Biochemist: The target is bovine C-X-C motif chemokine 10: VPLSRNTRCSCIEISNGSVNPRSLEKLEVIPASQSCPRVEIIATMKKNGEKRCLNPESKTIKNLLKAINKQRTKRSPRTRKEA

The starting binder is a nanobody: EVQLVESGGGLVQAGGSLRLFCAASGFIGEYEAMAWLRQAPGKRREWVADIKYSGKTLYADSVKDRFTISRDNAKNTVSLQMNSLKPEDTAIYFCARHLVFGGIVIIIFGDYADYWGQGTQVTVSS

The two are predicted to dock like this:
């Protein structure tokens, strides 16, 4: 059953180059889970819709996530609600 | 604060059509995108489509050409027209609001409480 515990991550490789945030259409942040022990950052490019996996540890990505999180926390976080 | 309520789910035969609606009770403007996500039994929640305030749309490859997302800014609603439904489209469908930061739609998985409605079940029988 080691195959069920091997990486089931969406990303096979990490893009090594710098990324210009202006070139991005969408950014997906996937937290670590039982199926993938690492955080994955998946970007969708404006030009061609290509998906790239970005390095969560790069300074550029860390700064971007920090700025995003600051904007999110300025909005009142909503509590979980069920009807 | 924004509350999202989905409706329009149900049971439909394969090949059929269904239209989902999402009503938002708060302001949704240029700094937000509205999206549909879905979660099939035993699977992770996946993104289906999103629409920006400008009307620009983007679709997952699995639903492209079959699903259409649209928004009515005056009524503060978003809809998802689903055509040519397949059994693999069976899922709970969620309306979501995502932050748009510098033109980028930001989806943070695992933060369920702040951006999702309660969901509406769609079941496609074979």
């Amino acid at each position: 059953v080691p195959l069920s515990r091997n990486t089931r991550c969406s990303c096979i490789e990490i893009s090594n180059g710098s990324v210009n945030p202006r070139s991005l259409e969408k950014l997906e942040v996937i937290p670590a889970s039982q199926s993938c022990p690492r955080v994955e950052i998946i970007a969708t490019m404006k030009k061609n819709g290509e998906k790239r996996c970005l390095n969560p540890e790069s300074k550029t990505i860390k700064n971007l996530l920090k700025a995003i999180n600051k904007q999110r926390t300025k909005r009142s976080p909503r509590t979980r609600k069920e009807a | 604060e924004v509350q999202l309520v989905e409706s329009g789910g149900g049971l439909v035969q394969a090949g059929g059509s269904l239209r989902l609606f999402c009503a938002a009770s708060g302001f949704i403007g240029e700094y937000e995108a509205m999206a549909w996500l879905r979660q099939a039994p035993g699977k992770r929640r996946e993104w289906v489509a999103d629409i920006k305030y400008s009307g620009k749309t983007l679709y997952a490859d699995s639903v492209k050409d079959r699903f259409t997302i649209s928004r009515d800014n005056a009524k503060n609603t978003v809809s998802l027209q689903m055509n040519s439904l397949k059994p693999e489209d069976t899922a709970i469908y969620f309306c979501a609001r995502h932050l748009v930061f510098g033109g980028i739609v930001i989806i943070i998985f695992g933060d369920y409480a702040d951006y999702w409605g309660q969901g509406t079940q769609v079941t496609v029988s074979s």

Where does it sit?

Structural biologist: Along a target strand and the neighboring helix. Binder CDR3 residues 105, 107 and 109 make backbone hydrogen bonds to that strand, Phe101 rests on the helix, and Lys52 and Lys56 form salt bridges with target Glu25. All structures and outcomes here are computed, so experiments might disagree.

Biochemist: Does valine in place of Leu99, with methionine in place of both Phe101 and Ile106, improve recognition?

Structural biologist: No, predicted recognition worsens greatly. The originals cover the target helix from Leu64 to Arg72, and the mutant has no reliable pose. Flexible methionines and a shorter valine may fit that surface poorly.

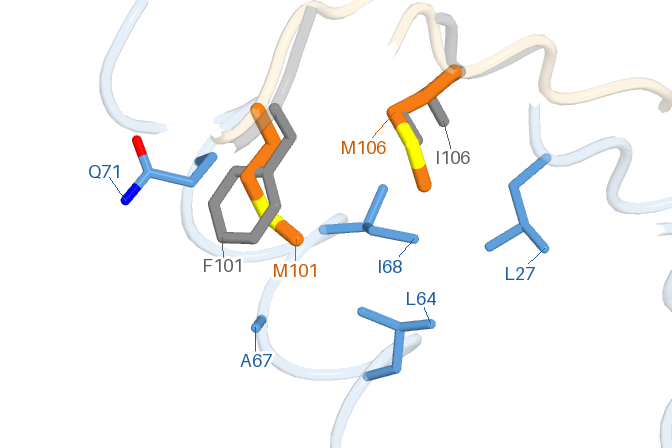
Methionine in place of Phe101 and Ile106 near target Leu27 and Ile68, with old side chains gray, new ones orange and target residues blue. In every panel, a dashed line is a polar contact in that particular model; the text goes by what most predictions agree on, which may be fewer bonds.

Biochemist: How do proline in place of Ile108 and asparagine in place of Gly110 alter the interaction?

Structural biologist: The predicted interaction is greatly diminished, and placement becomes uncertain. Ile108 touches target Val29 and Arg72, while Gly110 grazes Pro31. Proline may distort the strand pairing.

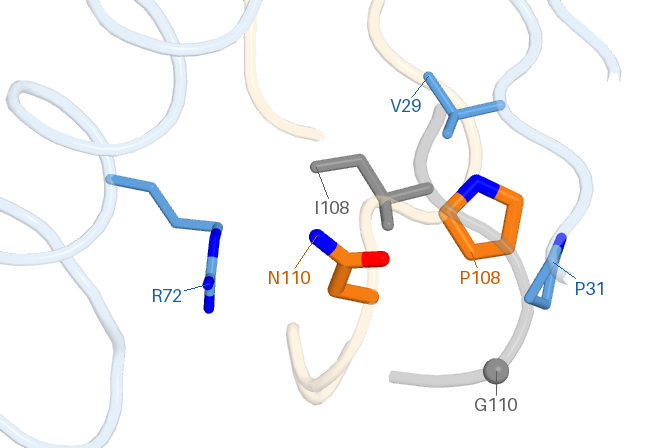
Proline and asparagine at 108 and 110, near target Val29, Pro31 and Arg72.

Biochemist: True or false: proline in place of Phe101, asparagine in place of Ile104 and alanine in place of Asp111 favor binding.

Structural biologist: False; they strongly disfavor predicted binding, leaving no dependable pose. Asp111 has no steady partner, so I suspect lost packing: Phe101 against the helix, or Ile104 against target Leu24, Lys26 and Leu27.

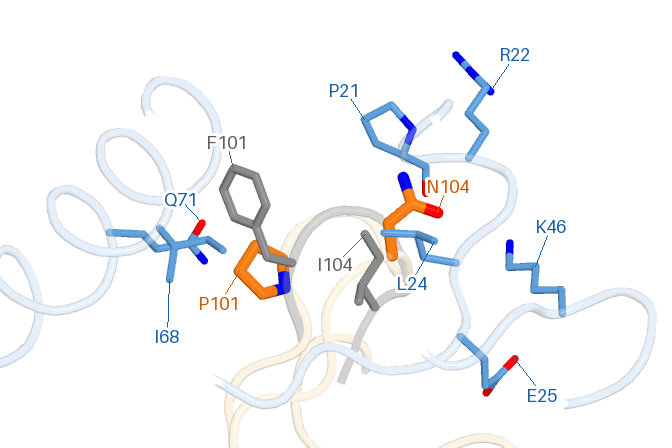
Proline and asparagine at 101 and 104, overlaid on the earlier pose near target Leu24 and Ile68.

Biochemist: What happens to affinity with methionine in place of Lys52 and Ile106, and threonine in place of Phe101?

Structural biologist: Predicted affinity falls. The new contacts are uncertain, but methionine cannot keep Lys52's salt bridge to target Glu25, and threonine offers the helix less surface.

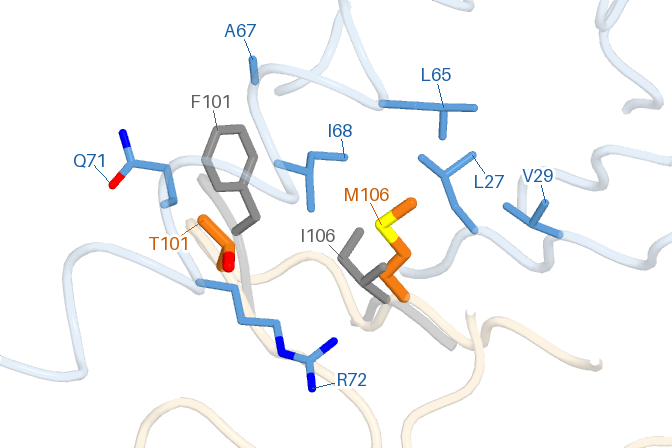
Threonine and methionine at 101 and 106, near target Leu27 and Ile68.

Biochemist: Do glutamine in place of Leu99 and arginine in place of Gly110 improve recognition?

Structural biologist: No, modelled recognition worsens. Glutamine keeps contact with target Arg72 and hydrogen-bonds to Ile68's backbone, while arginine lies against target Pro31. These gains don't explain the decline.

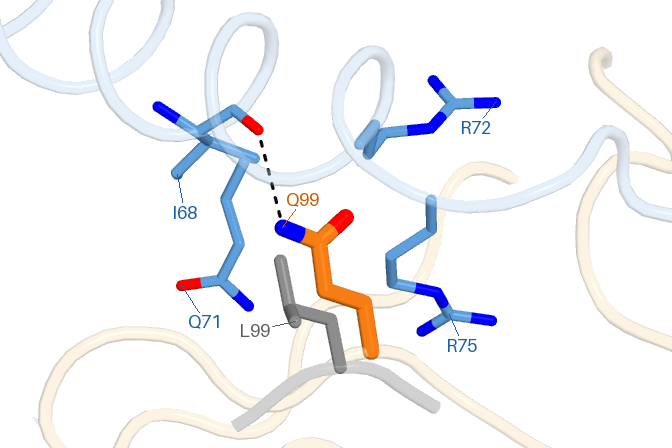
Glutamine in place of Leu99, near target Ile68 and Arg72.

Biochemist: How does the interaction respond to arginine in place of Tyr31, with leucine in place of Val105 and Gly110?

Structural biologist: It is predicted to weaken, with no clear pose. Tyr31 brushes target Arg75, which could repel arginine. Val105 pairs with the backbone of target Glu25 and Leu27, and leucine may support that strand less well.

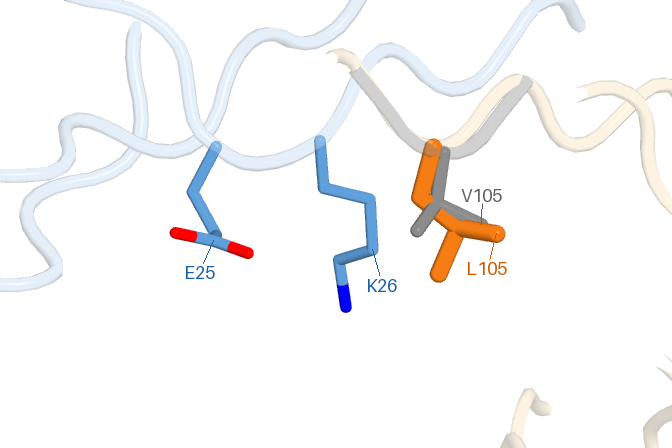
Leucine in place of Val105, near target Glu25 and Lys26.

Biochemist: True or false: tyrosine in place of Val100, aspartate in place of Ile107 and glutamine in place of Asp111 favor binding.

Structural biologist: False; predicted binding suffers badly, and the pose is unresolved. Of the three, only Ile107 makes substantial contact, lying against target Lys26 and Glu28. Aspartate is a poor strand former and might repel Glu28.

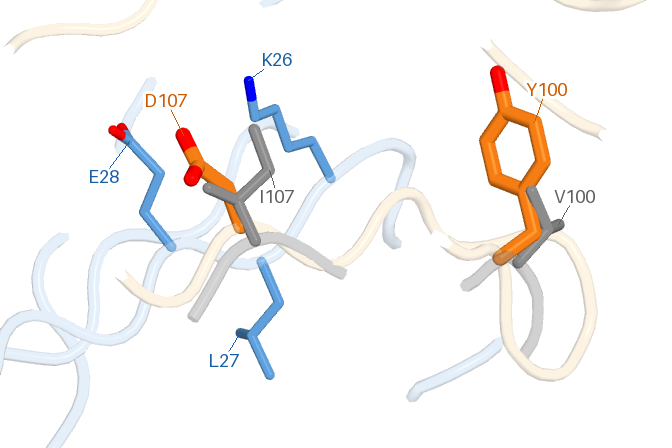
Tyrosine and aspartate at 100 and 107, with target Lys26 and Glu28.

Biochemist: Describe the affinity change with valine in place of Ile107 and tyrosine in place of Phe109.

Structural biologist: Predicted affinity rises, making this mutant the incumbent, the design we build on. Valine preserves isoleucine's packing and backbone bonds. Tyrosine retains the ring's contacts with target Glu28 and Ile30 and adds a hydrogen bond to Glu28, a plausible but unisolated benefit.

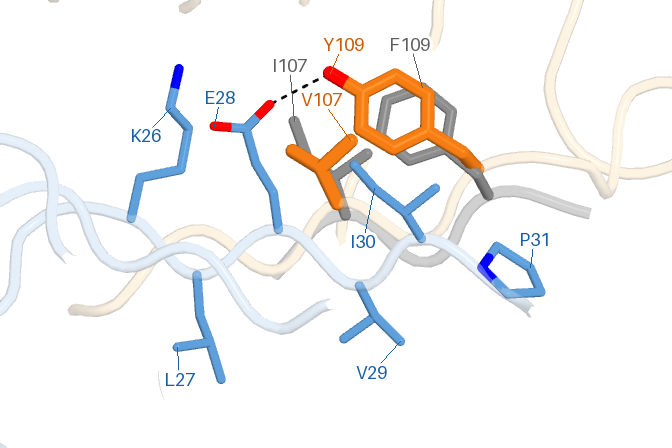
Valine and tyrosine at 107 and 109, near target Glu28 and Ile30.

Biochemist: Does arginine in place of Lys52 and Leu58, with tyrosine in place of Ile108, improve recognition?

Structural biologist: No, predicted recognition worsens. Both arginines form salt bridges with target Glu25, and tyrosine additionally reaches target Ile68. Binder Val105 loses its packing against target Lys26, but the contacts offer no clear cause.

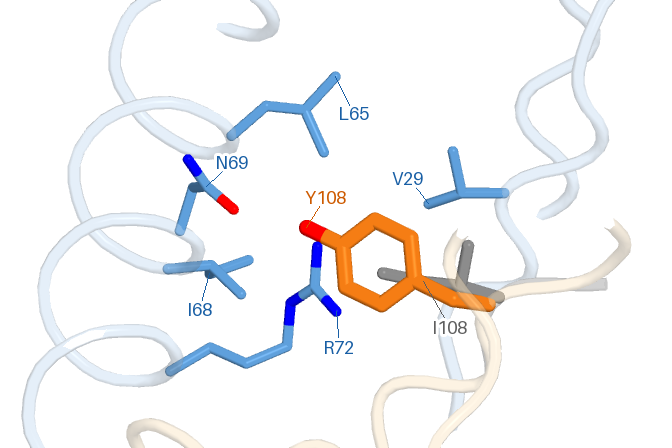
Tyrosine in place of Ile108, near target Val29, Ile68 and Arg72.

Biochemist: How do methionine in place of Leu99, tyrosine in place of Ile104 and serine in place of Asp114 alter the interaction?

Structural biologist: The computed interaction is sharply diminished. Methionine trades target Arg75 for Ile68 and Gln71; tyrosine trades target Pro21 and Lys26 for Glu25 and Leu27; serine has no steady partner. The bulky ring may disturb neighboring Val105, which loses its packing.

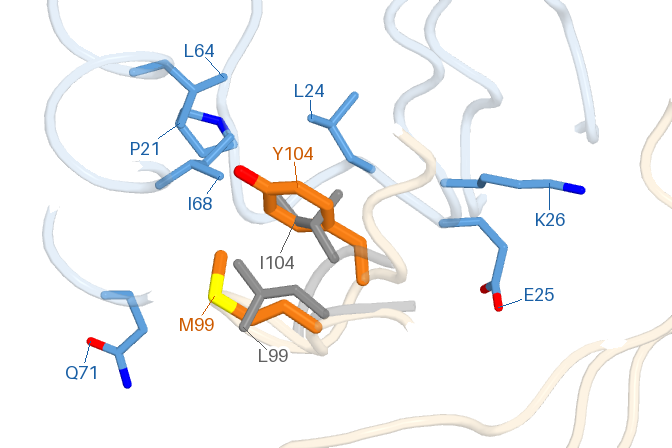
Methionine and tyrosine at 99 and 104, near target Pro21 and Ile68.

Biochemist: True or false: leucine in place of His98, phenylalanine in place of Ile108 and glutamate in place of Tyr112 favor binding.

Structural biologist: True, by prediction, and this becomes the incumbent. Phenylalanine keeps target Val29 and Arg72 and adds Ile68, leucine skims target Arg75, and glutamate makes no lasting contact. Fuller hydrophobic packing may help, though tyrosine reaches the same residues in a losing mutant, so its hydroxyl or the accompanying mutations could matter.

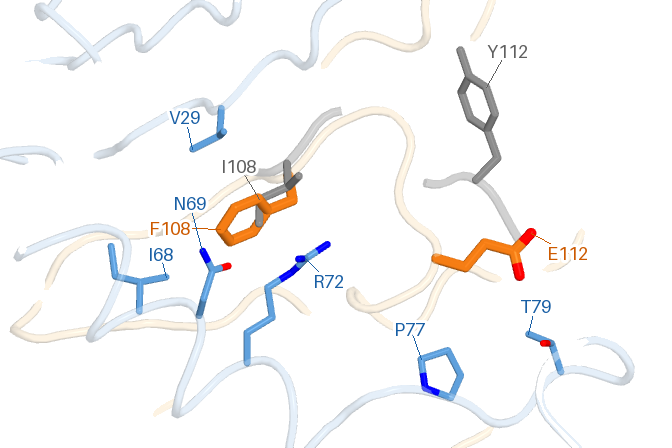
Phenylalanine and glutamate at 108 and 112, with target Val29, Ile68 and Arg72.

Biochemist: What happens to affinity with serine in place of Val105, asparagine in place of Val107 and glutamate in place of Phe108?

Structural biologist: Predicted affinity falls steeply, and no trustworthy pose emerges. Losing both valines probably loosens the strand pairing, while glutamate would bring charge against hydrophobic target Val29 and Ile68.

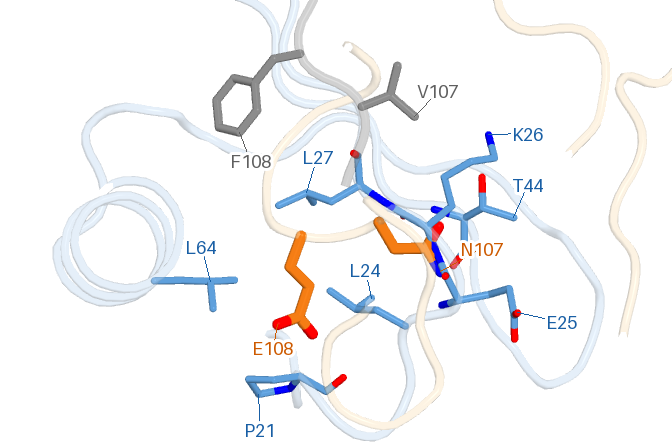
Asparagine and glutamate at 107 and 108, overlaid on the earlier pose, with target Lys26 and Leu27.

Biochemist: Do lysine in place of Arg97, isoleucine in place of Leu98 and serine in place of Phe101 improve recognition?

Structural biologist: No, predicted recognition worsens. Positions 97 and 98 disengage from target Arg75, possibly easing repulsion at 97. Serine hydrogen-bonds to target Gln71, probably a poor exchange for the ring's broad helix coverage.

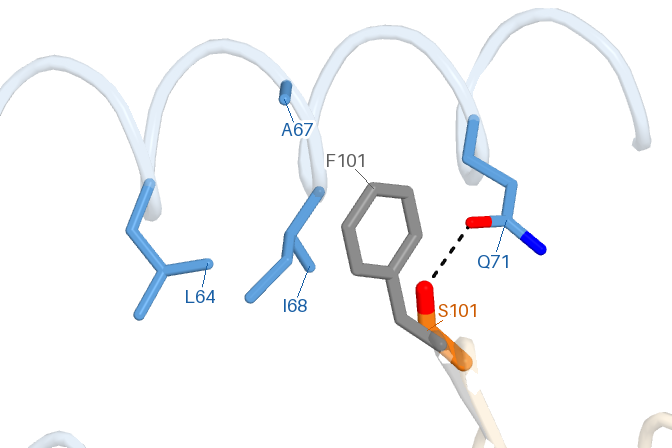
Serine in place of Phe101, near target Leu64, Ala67, Ile68 and Gln71.

Biochemist: How do glutamine in place of Glu32, leucine in place of Ile104 and threonine in place of Ile106 alter the interaction?

Structural biologist: The predicted interaction is about the same, so the incumbent stays. Glutamine loses a salt bridge to target Arg75, and threonine keeps target Ile68 but drops Leu27. Leucine picks up Leu27, perhaps compensating.

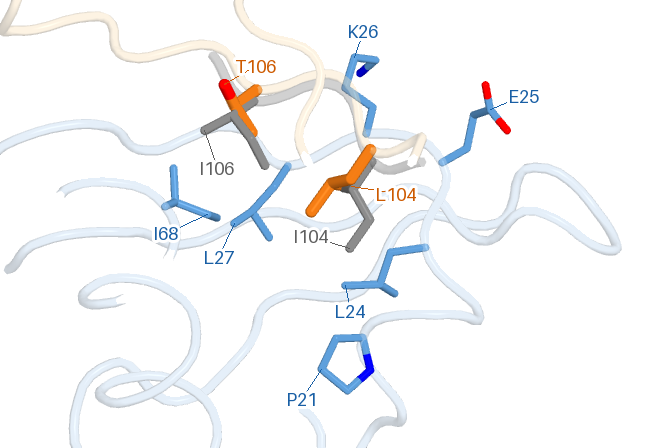
Leucine and threonine at 104 and 106, near target Leu24, Leu27 and Ile68.

Biochemist: True or false: aspartate in place of Leu58, phenylalanine in place of Leu98 and isoleucine in place of Phe101 favor binding.

Structural biologist: False; they disfavor modelled binding. Ile101 retains only target Ile68, binder Phe108 loses its helix contacts, and Phe98 has no steady partner. New salt bridges, including Asp58 to target Lys26, apparently cannot compensate.

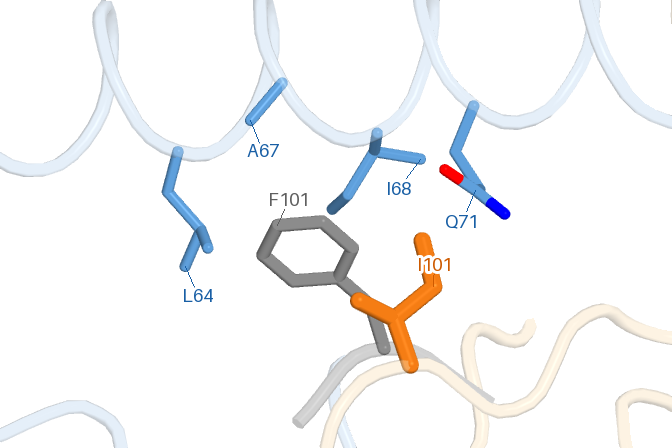
Isoleucine in place of Phe101, near target Leu64 and Ile68.

Biochemist: Describe the affinity change with tyrosine in place of both Leu99 and Ile104.

Structural biologist: Predicted affinity falls. Tyr99 adds target Gln71, and Tyr104 exchanges target Lys26 for Glu25 and Leu27. However, binder Phe101 loses target Leu64, suggesting that the larger rings displace it.

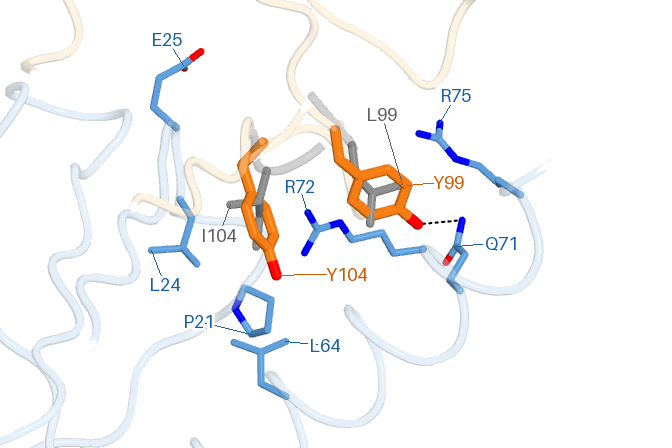
Tyrosine in place of Leu99 and Ile104, near target Leu24, Leu64 and Arg72.

Biochemist: Which design is best overall?

Structural biologist: The incumbent carrying Leu98, Val107, Phe108, Tyr109 and Glu112, predicted to bind far better than the start, with a confidently modelled interface: EVQLVESGGGLVQAGGSLRLFCAASGFIGEYEAMAWLRQAPGKRREWVADIKYSGKTLYADSVKDRFTISRDNAKNTVSLQMNSLKPEDTAIYFCARLLVFGGIVIVFYGDEADYWGQGTQVTVSS

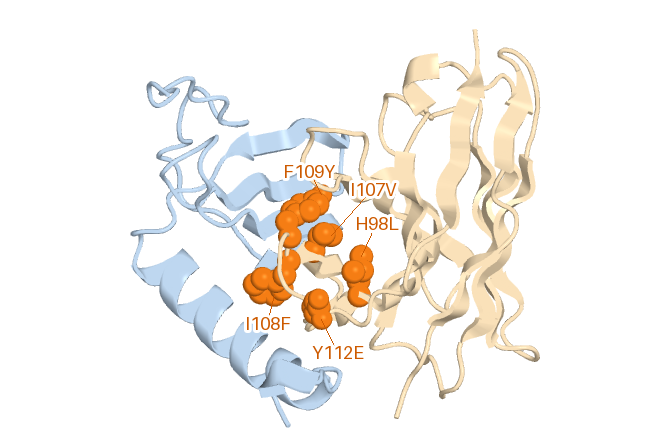
The final complex, target pale blue and binder pale orange, with side chains that differ from the start as orange spheres.

Biochemist: What does this target want from a binder?

Structural biologist: The predictions favor a CDR3 strand paired with target residues 25 to 29, with beta-branched hydrophobic residues at binder positions 105 and 107 and tyrosine at 109 facing target Glu28. They favor phenylalanines at 101 and 108 against the helix, leucine at 99 and an aliphatic residue at 104; 106 appears to accept isoleucine or threonine. Around this core, binder lysines meet target Glu25, and acidic residues meet target Arg72 and Arg75.

They disfavor replacing Phe101 or Gly110, tyrosine at 104, and proline or acidic residues within the paired strand. Extra polar contacts don't appear to make up for lost packing. Because every mutant combines mutations, each single-position preference remains an inference.